# Substitutions in a helical minibinder against GK3370

An arginine projects from a helix of the UPF0340 protein GK3370, from Geobacillus kaustophilus, offering both a positive charge and a long hydrocarbon stem. Around it lie tyrosines, a methionine and a loop rich in valine and proline. This patch is the target site for a 63-residue minibinder that faces it with two helices.

Target sequence: MTEWRQQWQAILHEFRKQAPLGRGDVVVIGCSTSEVLGERIGTAGSMDVAAMLFAELDAWRRETGIALAFQCCEHLNRALVVERETAKTHGLEIVSVVPVPKAGGAMAAYAYRKFADPVVVEAIRADAGIDIGHTLIGMHLKPVAVPVRVSVKHIGSACVTLAKTRPKLIGGARAVYSLENPNDSCSF

Starting binder sequence: GEERARIQRKYAAQMAYYRFLQAYLRRAEEAGREEDKEFIKFLKLFLAESRQELKELKAMLDQ

Predicted starting complex, target first:
Amino acid sequence: MTEWRQQWQAILHEFRKQAPLGRGDVVVIGCSTSEVLGERIGTAGSMDVAAMLFAELDAWRRETGIALAFQCCEHLNRALVVERETAKTHGLEIVSVVPVPKAGGAMAAYAYRKFADPVVVEAIRADAGIDIGHTLIGMHLKPVAVPVRVSVKHIGSACVTLAKTRPKLIGGARAVYSLENPNDSCSF
Amino acid sequence: GEERARIQRKYAAQMAYYRFLQAYLRRAEEAGREEDKEFIKFLKLFLAESRQELKELKAMLDQ
């Protein structure tokens, strides 16, 4: 477990440098604890993995004020466990479902236990996301998702992918998309 | 005050979840399916930790 914690800490350290987030921002977390464990699927280790991952995310939340959204598995349509405050602040419809570990997944059930006022919502438009074990968190990211690359690419057996988001580009040939390097070469 | 109210809400939510999962565990044990063995093992540990957390929250509320 010490090695996996070190991997996770390194990933979060680099991610936070590239995606500085704070109050008002939502980070979606998708995690397959079985992918982290690999050949040890179904062991009590799933709870230990969930606890390890959650501890670092909770520290980040306490430090910066970000909101966390934990994706359930496909048996609950990849719905999200959030604090009620997050659902209210972001105008999300709360649904009547209780994520049991077998149907919601170990990580989502762990988050549901740890949150002060946990609720479930069907979808969110998160500002950033962390995918541990190919959980398809992209369905819950704001357009436009931008991949974030970090030096540590795994936690245990699980591949980790990371995204931040940026505003969509709108307009036509005369649009200016940035204050820093405006398009000063206007039309011909 | 507001902190006590927050702790009370957390206690109520965790207790409701604990009771629900406790009933769920009972049904899984009664069904006796081989495929549920690791889930039952996980859930017993999960509930044991939840029980300890609930005791701590209760103690904070009883002060």
């Amino acid at each position: 477990m010490t090695e996996w914690r070190q991997q996770w800490q390194a990933i979060l350290h680099e991610f936070r440098k590239q995606a500085p987030l704070g109050r008002g921002d939502v980070v979606v977390i998708g995690c397959s604890t079985s992918e982290v464990l690999g050949e040890r699927i179904g062991t009590a280790g799933s709870m230990d993995v969930a606890a390890m991952l959650f501890a670092e995310l909770d520290a980040w939340r306490r430090e910066t004020g970000i909101a966390l959204a934990f994706q359930c598995c496909e048996h609950l349509n990849r719905a999200l466990v959030v604090e009620r405050e997050t659902a209210k602040t972001h105008g999300l419809e709360i649904v009547s479902v209780v994520p049991v570990p077998k149907a919601g997944g170990a990580m989502a059930a762990y988050a549901y236990r740890k949150f002060a006022d946990p609720v479930v919502v069907e979808a969110i438009r998160a500002d950033a996301g962390i995918d541990i074990g190919h959980t398809l968190i992209g369905m819950h990211l704001k357009p436009v998702a931008v991949p974030v690359r970090v030096s540590v690419k795994h936690i245990g057996s699980a591949c980790v992918t990371l995204a931040k988001t940026r505003p969509k580009l709108i307009g036509g040939a005369r649009a200016v998309y940035s204050l820093e390097n405006p398009n000063d070469s206007c039309s011909f | 005050g507001e902190e006590r109210a927050r702790i009370q809400r957390k206690y109520a939510a965790q207790m409701a979840y604990y009771r629900f999962l406790q009933a769920y565990l009972r049904r899984a044990e009664e069904a006796g399916r081989e495929e549920d063995k690791e889930f039952i093992k996980f859930l017993k540990l999960f509930l044991a930790e939840s029980r300890q957390e609930l005791k701590e929250l209760k103690a904070m509320l009883d002060q």

Nothing was tested at the bench, so all structures and effects on binding are computed predictions. Each mutant is made from, and compared with, the best design so far, called the incumbent.

## F42Y

Q: What follows from adding a hydroxyl to Phe42, on the binder's second helix?

A: F42Y is predicted to be damaging. Phe42 rests against target Ser46, Met47, Pro101 and Ala106, whereas tyrosine trades Ala106 for Thr43. Binder Phe20 and Phe39 also lose hydrophobic contacts. The hydroxyl may shift the ring's seating in this background, and the starting design remains the incumbent.

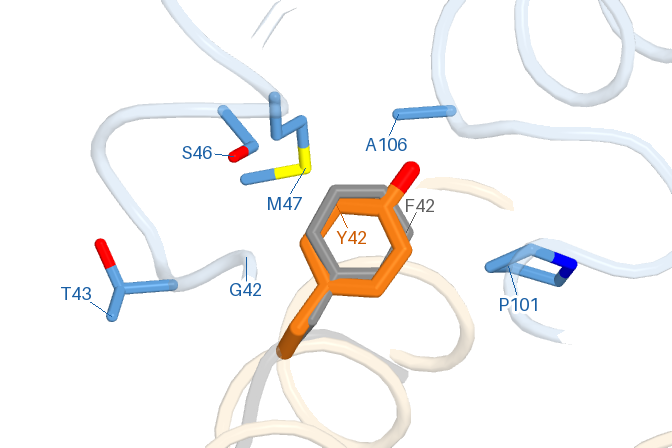
F42Y, with the old side chain in gray, the new one in orange, and target residues including Thr43, Met47 and Ala106 in blue. These views use one predicted model apiece and draw its polar contacts as dashes; only those that persist from model to model count as bonds in the text.

## Q14W and L45Y

Q: How does the binder fare with a new aromatic ring on each helix?

A: Q14W with L45Y is a large predicted loss. In the incumbent, Gln14 lies against target Arg113 and Leu45 against target Met47. The mutant cannot be placed reliably on the target, so its contacts are unknown. Crowding is plausible, but either substitution could be responsible.

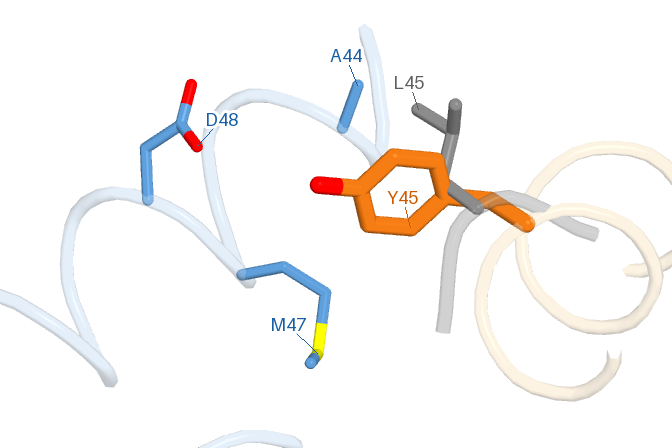
L45Y beside target Ala44, Met47 and Asp48.

## Y17V and F20L

Q: What if two rings on the first helix become smaller aliphatic side chains?

A: The Y17V and F20L mutant is predicted to bind far more weakly. Binder Tyr17 touches target Val98, Tyr112 and Arg113 and hydrogen-bonds to the Pro99 backbone, while binder Phe20 covers target Val98 and Val100. No dependable arrangement emerges for the mutant. Shrinking both may remove too much hydrophobic surface.

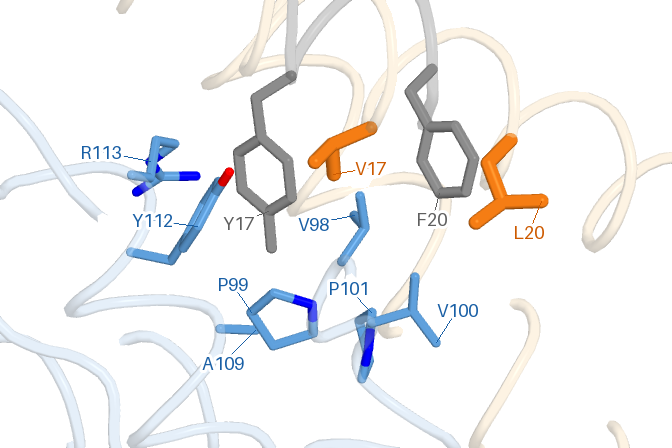
Y17V and F20L near target Val98, Pro99, Val100 and Tyr112.

## E49M

Q: Can methionine stand in for Glu49 on the binder's second helix?

A: E49M is predicted to be severely damaging. Glu49 lies along target Met47 and forms a salt bridge with target Arg113. Methionine has a similar reach but no charge, so losing the bridge is the likely cause, although the mutant's placement is too uncertain to confirm it.

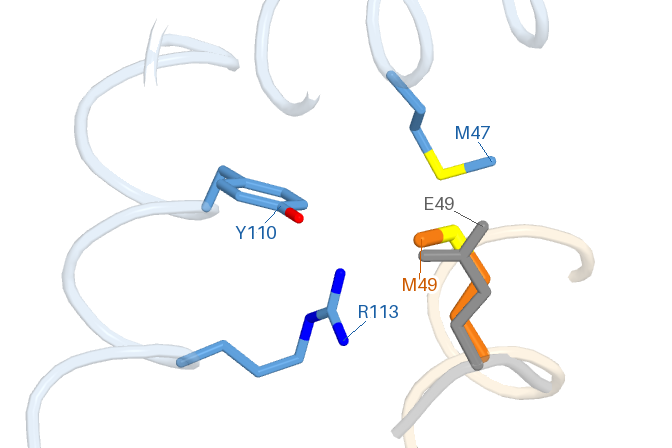
E49M with target Met47, Tyr110 and Arg113.

## A13W

Q: What happens when little Ala13, on the binder's first helix, becomes tryptophan?

A: A13W underperforms in silico. Alanine touches target Pro118, and tryptophan extends to Tyr112 and Arg113 as well. Elsewhere, however, binder Phe20 leaves target Val98 and binder Phe39 leaves target Pro101. The large ring may win local contact at the expense of the overall fit.

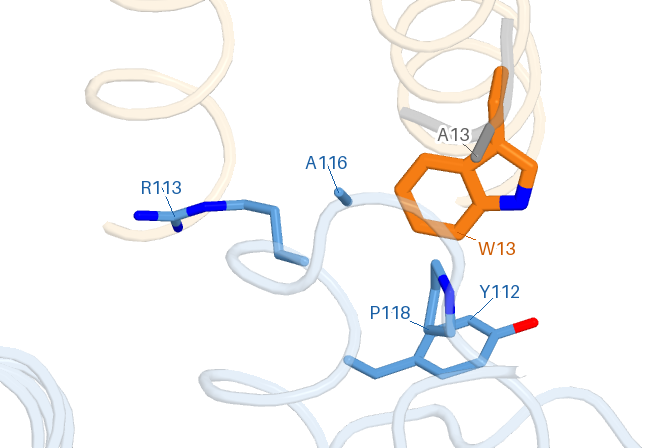
A13W among target Tyr112, Arg113, Ala116 and Pro118.

## Q14W and L21F

Q: How does the first helix respond to rings at positions 14 and 21?

A: Q14W with L21F underperforms by a wide margin in silico. The original side chains meet target Arg113 and Val100, respectively, and the mutant has no trustworthy bound structure. Both mutants containing Q14W fare badly, which casts suspicion on that tryptophan without isolating it.

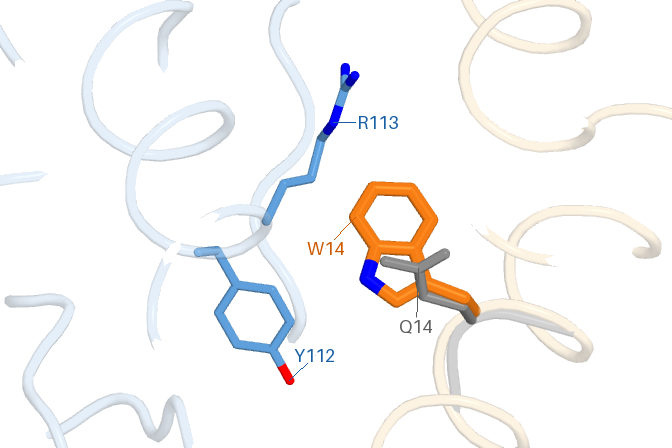
Q14W near target Tyr112 and Arg113, with the old binder superimposed on the new pose.

## R9E and E38S

Q: What comes of reversing a charge on the first helix and removing one from the second?

A: R9E with E38S is predicted to weaken binding greatly. Binder Arg9 only grazes target Ala116, and binder Glu38 has no consistent partner on the target. These contacts do not explain the result, and the mutant's position is unresolved.

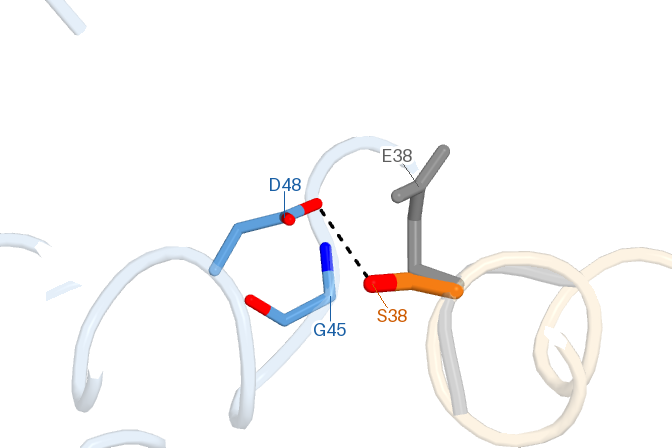
E38S near target Gly45 and Asp48, with the old binder overlaid on the new pose.

## Y17V and L43I

Q: What does valine at binder position 17 do alongside isoleucine at position 43, on the second helix?

A: Y17V with L43I is a large predicted gain and becomes the incumbent. Val17 keeps only target Tyr112 from the tyrosine's partners, and Ile43 loses leucine's faint contact with target Pro101. Meanwhile binder Arg6 gains the target's Ala116 backbone and Asp117, as some contacts with the loop from Val98 to Lys102 lapse.

The binder may be settling differently, though neither substitution can be credited alone. Y17V also appeared in a large predicted loss with F20L, so its companion matters.

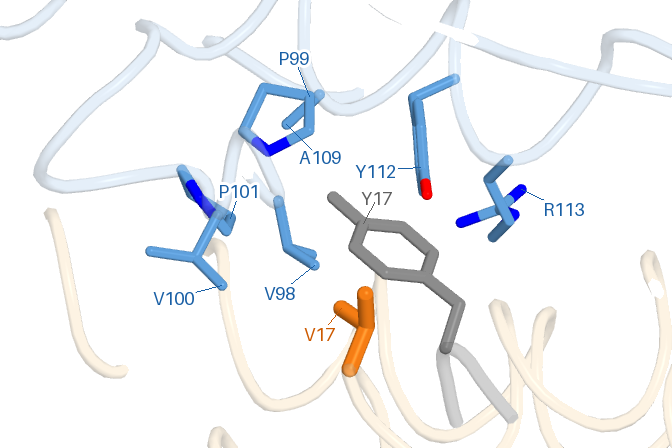
Y17V facing target Val98, Pro99, Tyr112 and Arg113.

## F39W

Q: Does a larger ring at position 39, on the second helix, make a difference?

A: F39W is predicted to be tolerated, leaving the incumbent in place. Tryptophan retains phenylalanine's contacts with target Pro101 and Lys102, adds Ile41 and Gly42, and forms a hydrogen bond between its backbone and that of Gly42. The extra contact brings no evident advantage.

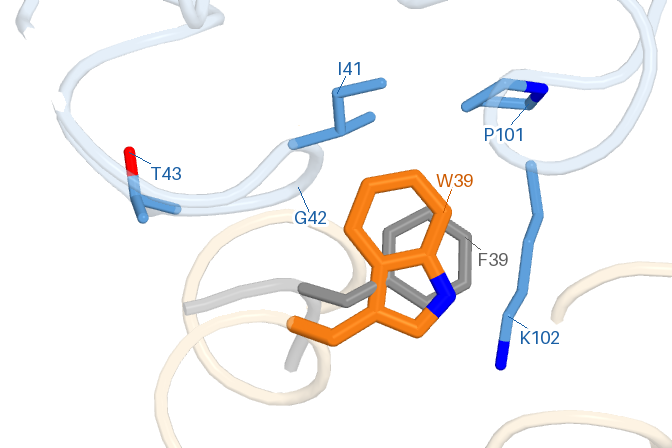
F39W with target Ile41, Gly42, Pro101 and Lys102.

## F39E and K41E

Q: What is the effect of placing two glutamates on the second helix?

A: F39E with K41E is about neutral in silico and is not kept. Binder Glu39 gives up target Pro101 but forms a salt bridge with Lys102, while binder Glu41 reaches target Thr43, where lysine had no stable contact. Contacts lost by binder Arg6 and Phe46 may offset these additions.

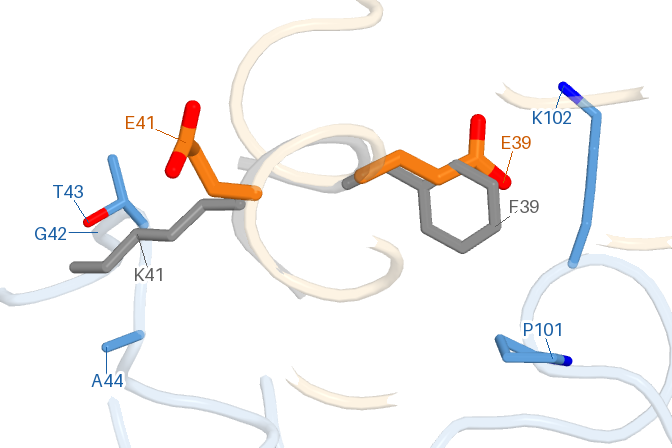
F39E and K41E near target Thr43, Pro101 and Lys102.

## Q14N and F42Y

Q: How does a shorter amide at binder position 14 combine with tyrosine at 42?

A: The Q14N and F42Y mutant is predicted to bind more tightly, and both substitutions are carried forward. Asn14 still meets target Arg113, and Tyr42 keeps target Ser46, Met47, Pro101 and Ala106, so the contacts offer no clear reason. F42Y alone was a predicted loss in the starting design, and either Asn14 or the altered background could account for the difference.

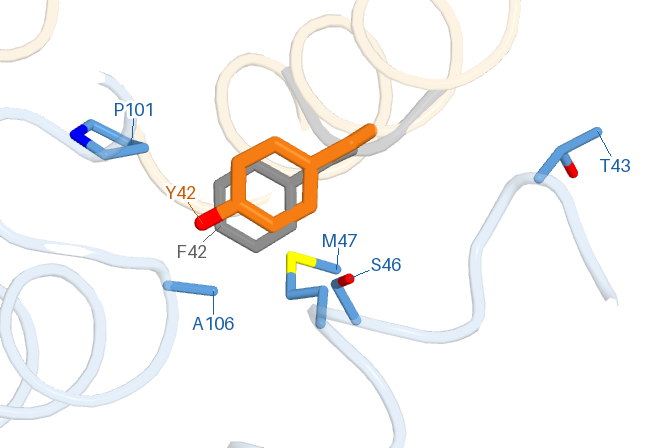
F42Y against target Ser46, Met47, Pro101 and Ala106.

## V17Q

Q: What if the binder's hydrophobic Val17 becomes a longer, polar glutamine?

A: V17Q is predicted to be advantageous and joins the incumbent. In the current background, valine touches target Val98, Val100 and Tyr112. Glutamine lets go of Val100 but hydrogen-bonds to the backbones of target Pro99 and Ala109. Even a greasy patch has polar backbone groups, and a slender amide seems well suited to reaching these.

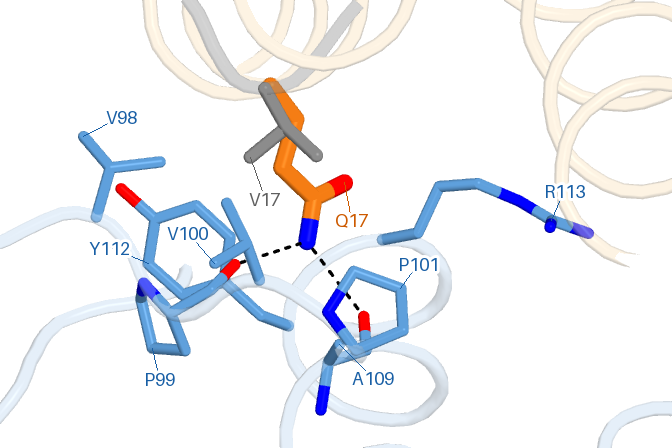
V17Q among target Val98, Pro99, Ala109 and Tyr112.

## Q17L and L21V

Q: How do leucine at 17 and valine at 21 serve the first helix?

A: Q17L with L21V is predicted to bind more weakly and is dropped. Leu17 contacts target Val98, Val100, Tyr112 and Arg113, and position 21 adds target Val100 to its Pro101 contact. Leucine cannot make glutamine's side-chain hydrogen bonds, however. Their loss probably outweighs the added packing, though L21V may contribute.

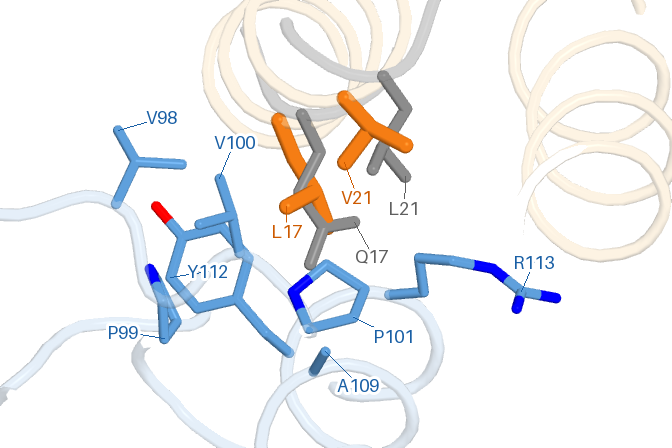
Q17L and L21V beside target Val98, Pro99, Val100 and Ala109.

## F39Y and Y42W

Q: What results from enlarging two aromatic side chains on the second helix?

A: F39Y with Y42W makes little predicted difference, so the incumbent stays. Trp42 keeps target Thr43, Met47 and Pro101, exchanges Ser46 for Ala44 and Ala106, and hydrogen-bonds to the Thr43 backbone. Binder Tyr39 stays against target Lys102 while its backbone hydrogen bond moves from Gly42 to Thr43. This region appears to accept several ring shapes.

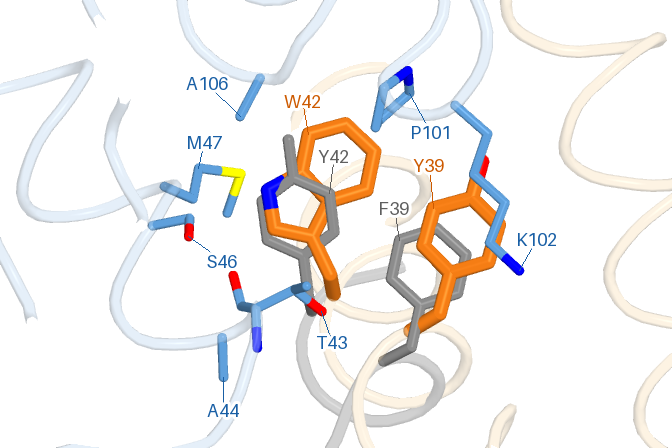
Y42W and F39Y with target Thr43, Met47, Pro101 and Lys102.

## F46W

Q: How does tryptophan compare with Phe46, midway along the binder's second helix?

A: F46W slightly outperforms the incumbent in silico and is adopted. Phenylalanine sits against target Met47, Ala109 and Arg113. Tryptophan preserves those contacts and also reaches Pro101 and Tyr110, suggesting that it fills the space between the target's helices and loop a little more completely.

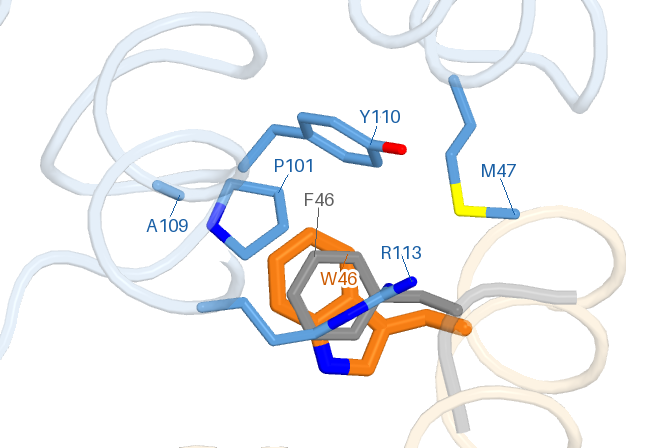
F46W amid target Met47, Pro101, Ala109, Tyr110 and Arg113.

## F39E

Q: What does glutamate at binder position 39 do on its own?

A: F39E is predicted to be tolerated, without displacing the incumbent. Phe39 leans on target Lys102, and glutamate keeps that contact while adding a salt bridge. Ion pairs must compete with water, which may be why this one offers no net benefit over a ring.

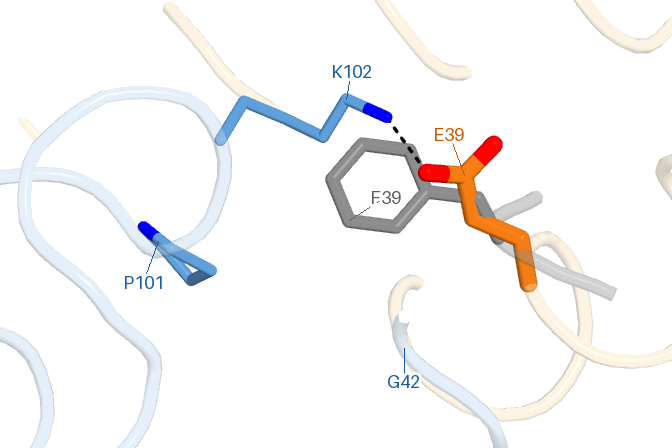
F39E near target Gly42, Pro101 and Lys102.

## L21V and Y24E

Q: What happens when the first helix has a leucine trimmed and a tyrosine replaced by an acid?

A: L21V with Y24E leaves predicted binding about the same and is not retained. Binder position 21 moves from target Pro101 to Val100. Binder Glu24 also meets Val100, giving up tyrosine's hydrogen bond and packing with target Lys102. Those interactions seem replaceable.

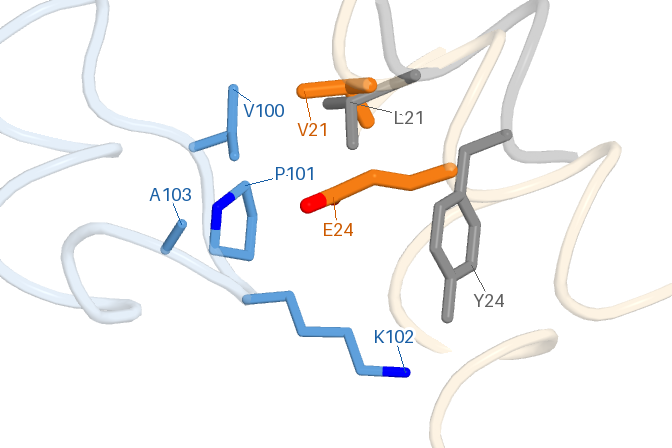
Y24E and L21V alongside target Val100, Pro101 and Lys102.

## Q17Y and F20Y

Q: How does the binder fare with tyrosines at both 17 and 20?

A: Q17Y with F20Y is predicted to be strongly damaging. Tyr17 keeps the hydrogen bond to target Pro99 and adds contact with Val100, but lacks glutamine's bond to Ala109. Binder Tyr20 touches Val100 as phenylalanine did. Contacts also shift at binder Arg6, Lys10 and Ala13, so bulk at 17 may displace the helix, although F20Y cannot be excluded.

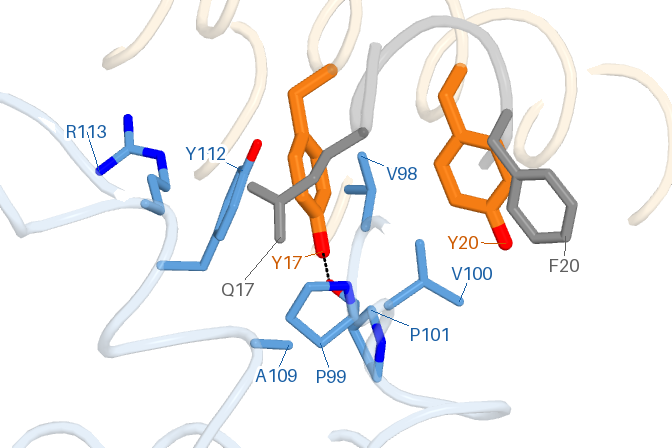
Q17Y and F20Y near target Pro99, Val100, Ala109 and Tyr112.

## Y42V

Q: What if compact valine replaces the binder's Tyr42?

A: Y42V is a predicted loss. Tyrosine spans target Thr43, Ala44, Ser46, Met47 and Pro101, whereas valine reaches only Thr43 and Ala44. It is probably too short to bridge this surface, and its branched shape is also less favorable in a helix.

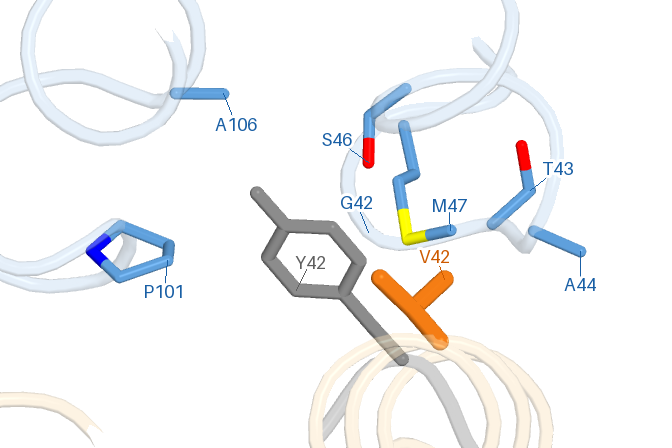
Y42V with target Thr43, Ala44, Ser46, Met47 and Pro101.

## The final design

The best design overall is the incumbent established by F46W. It differs from the start by Q14N, Y17Q, F42Y, L43I and F46W, far outperforms it in silico, and has a confidently predicted interface.

Final binder sequence: GEERARIQRKYAANMAQYRFLQAYLRRAEEAGREEDKEFIKYIKLWLAESRQELKELKAMLDQ

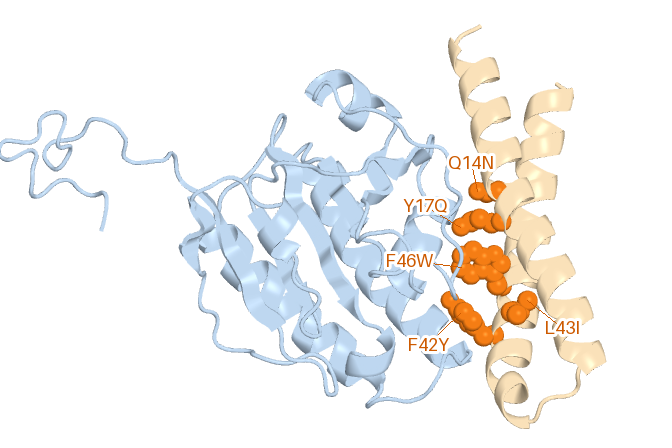
The whole final complex, with the target in pale blue, the binder in pale orange, and side chains that differ from the start as orange spheres.

## What this target wants from a binder

On the binder's second helix, the predictions favor large rings at 42 and 46, bridging target Met47 and Pro101, with tryptophan slightly preferred at 46. They also favor an acid at 49 to pair with target Arg113. Binder Leu45 against Met47, and binder Glu53 against Arg113 and Lys114, complete this face, though neither is varied alone.

On the first helix, the favored residue at 17 is glutamine, which fits against target Val98 and Tyr112 while bonding to the Pro99 and Ala109 backbones. The best design keeps modest side chains at 13 and 14 and phenylalanine at 20, and its Arg6 and Lys10 hydrogen-bond to the target backbone. Binder positions 21, 24 and 39 appear more permissive, with 39 accepting either a ring or an acid beside target Lys102.

The predictions argue against methionine at 49, valine at 42 and tryptophan at 13. On the less direct evidence of paired substitutions, they also discourage tryptophan at 14, tyrosine or leucine at 17, shrinking 17 and 20 together, and combining R9E with E38S.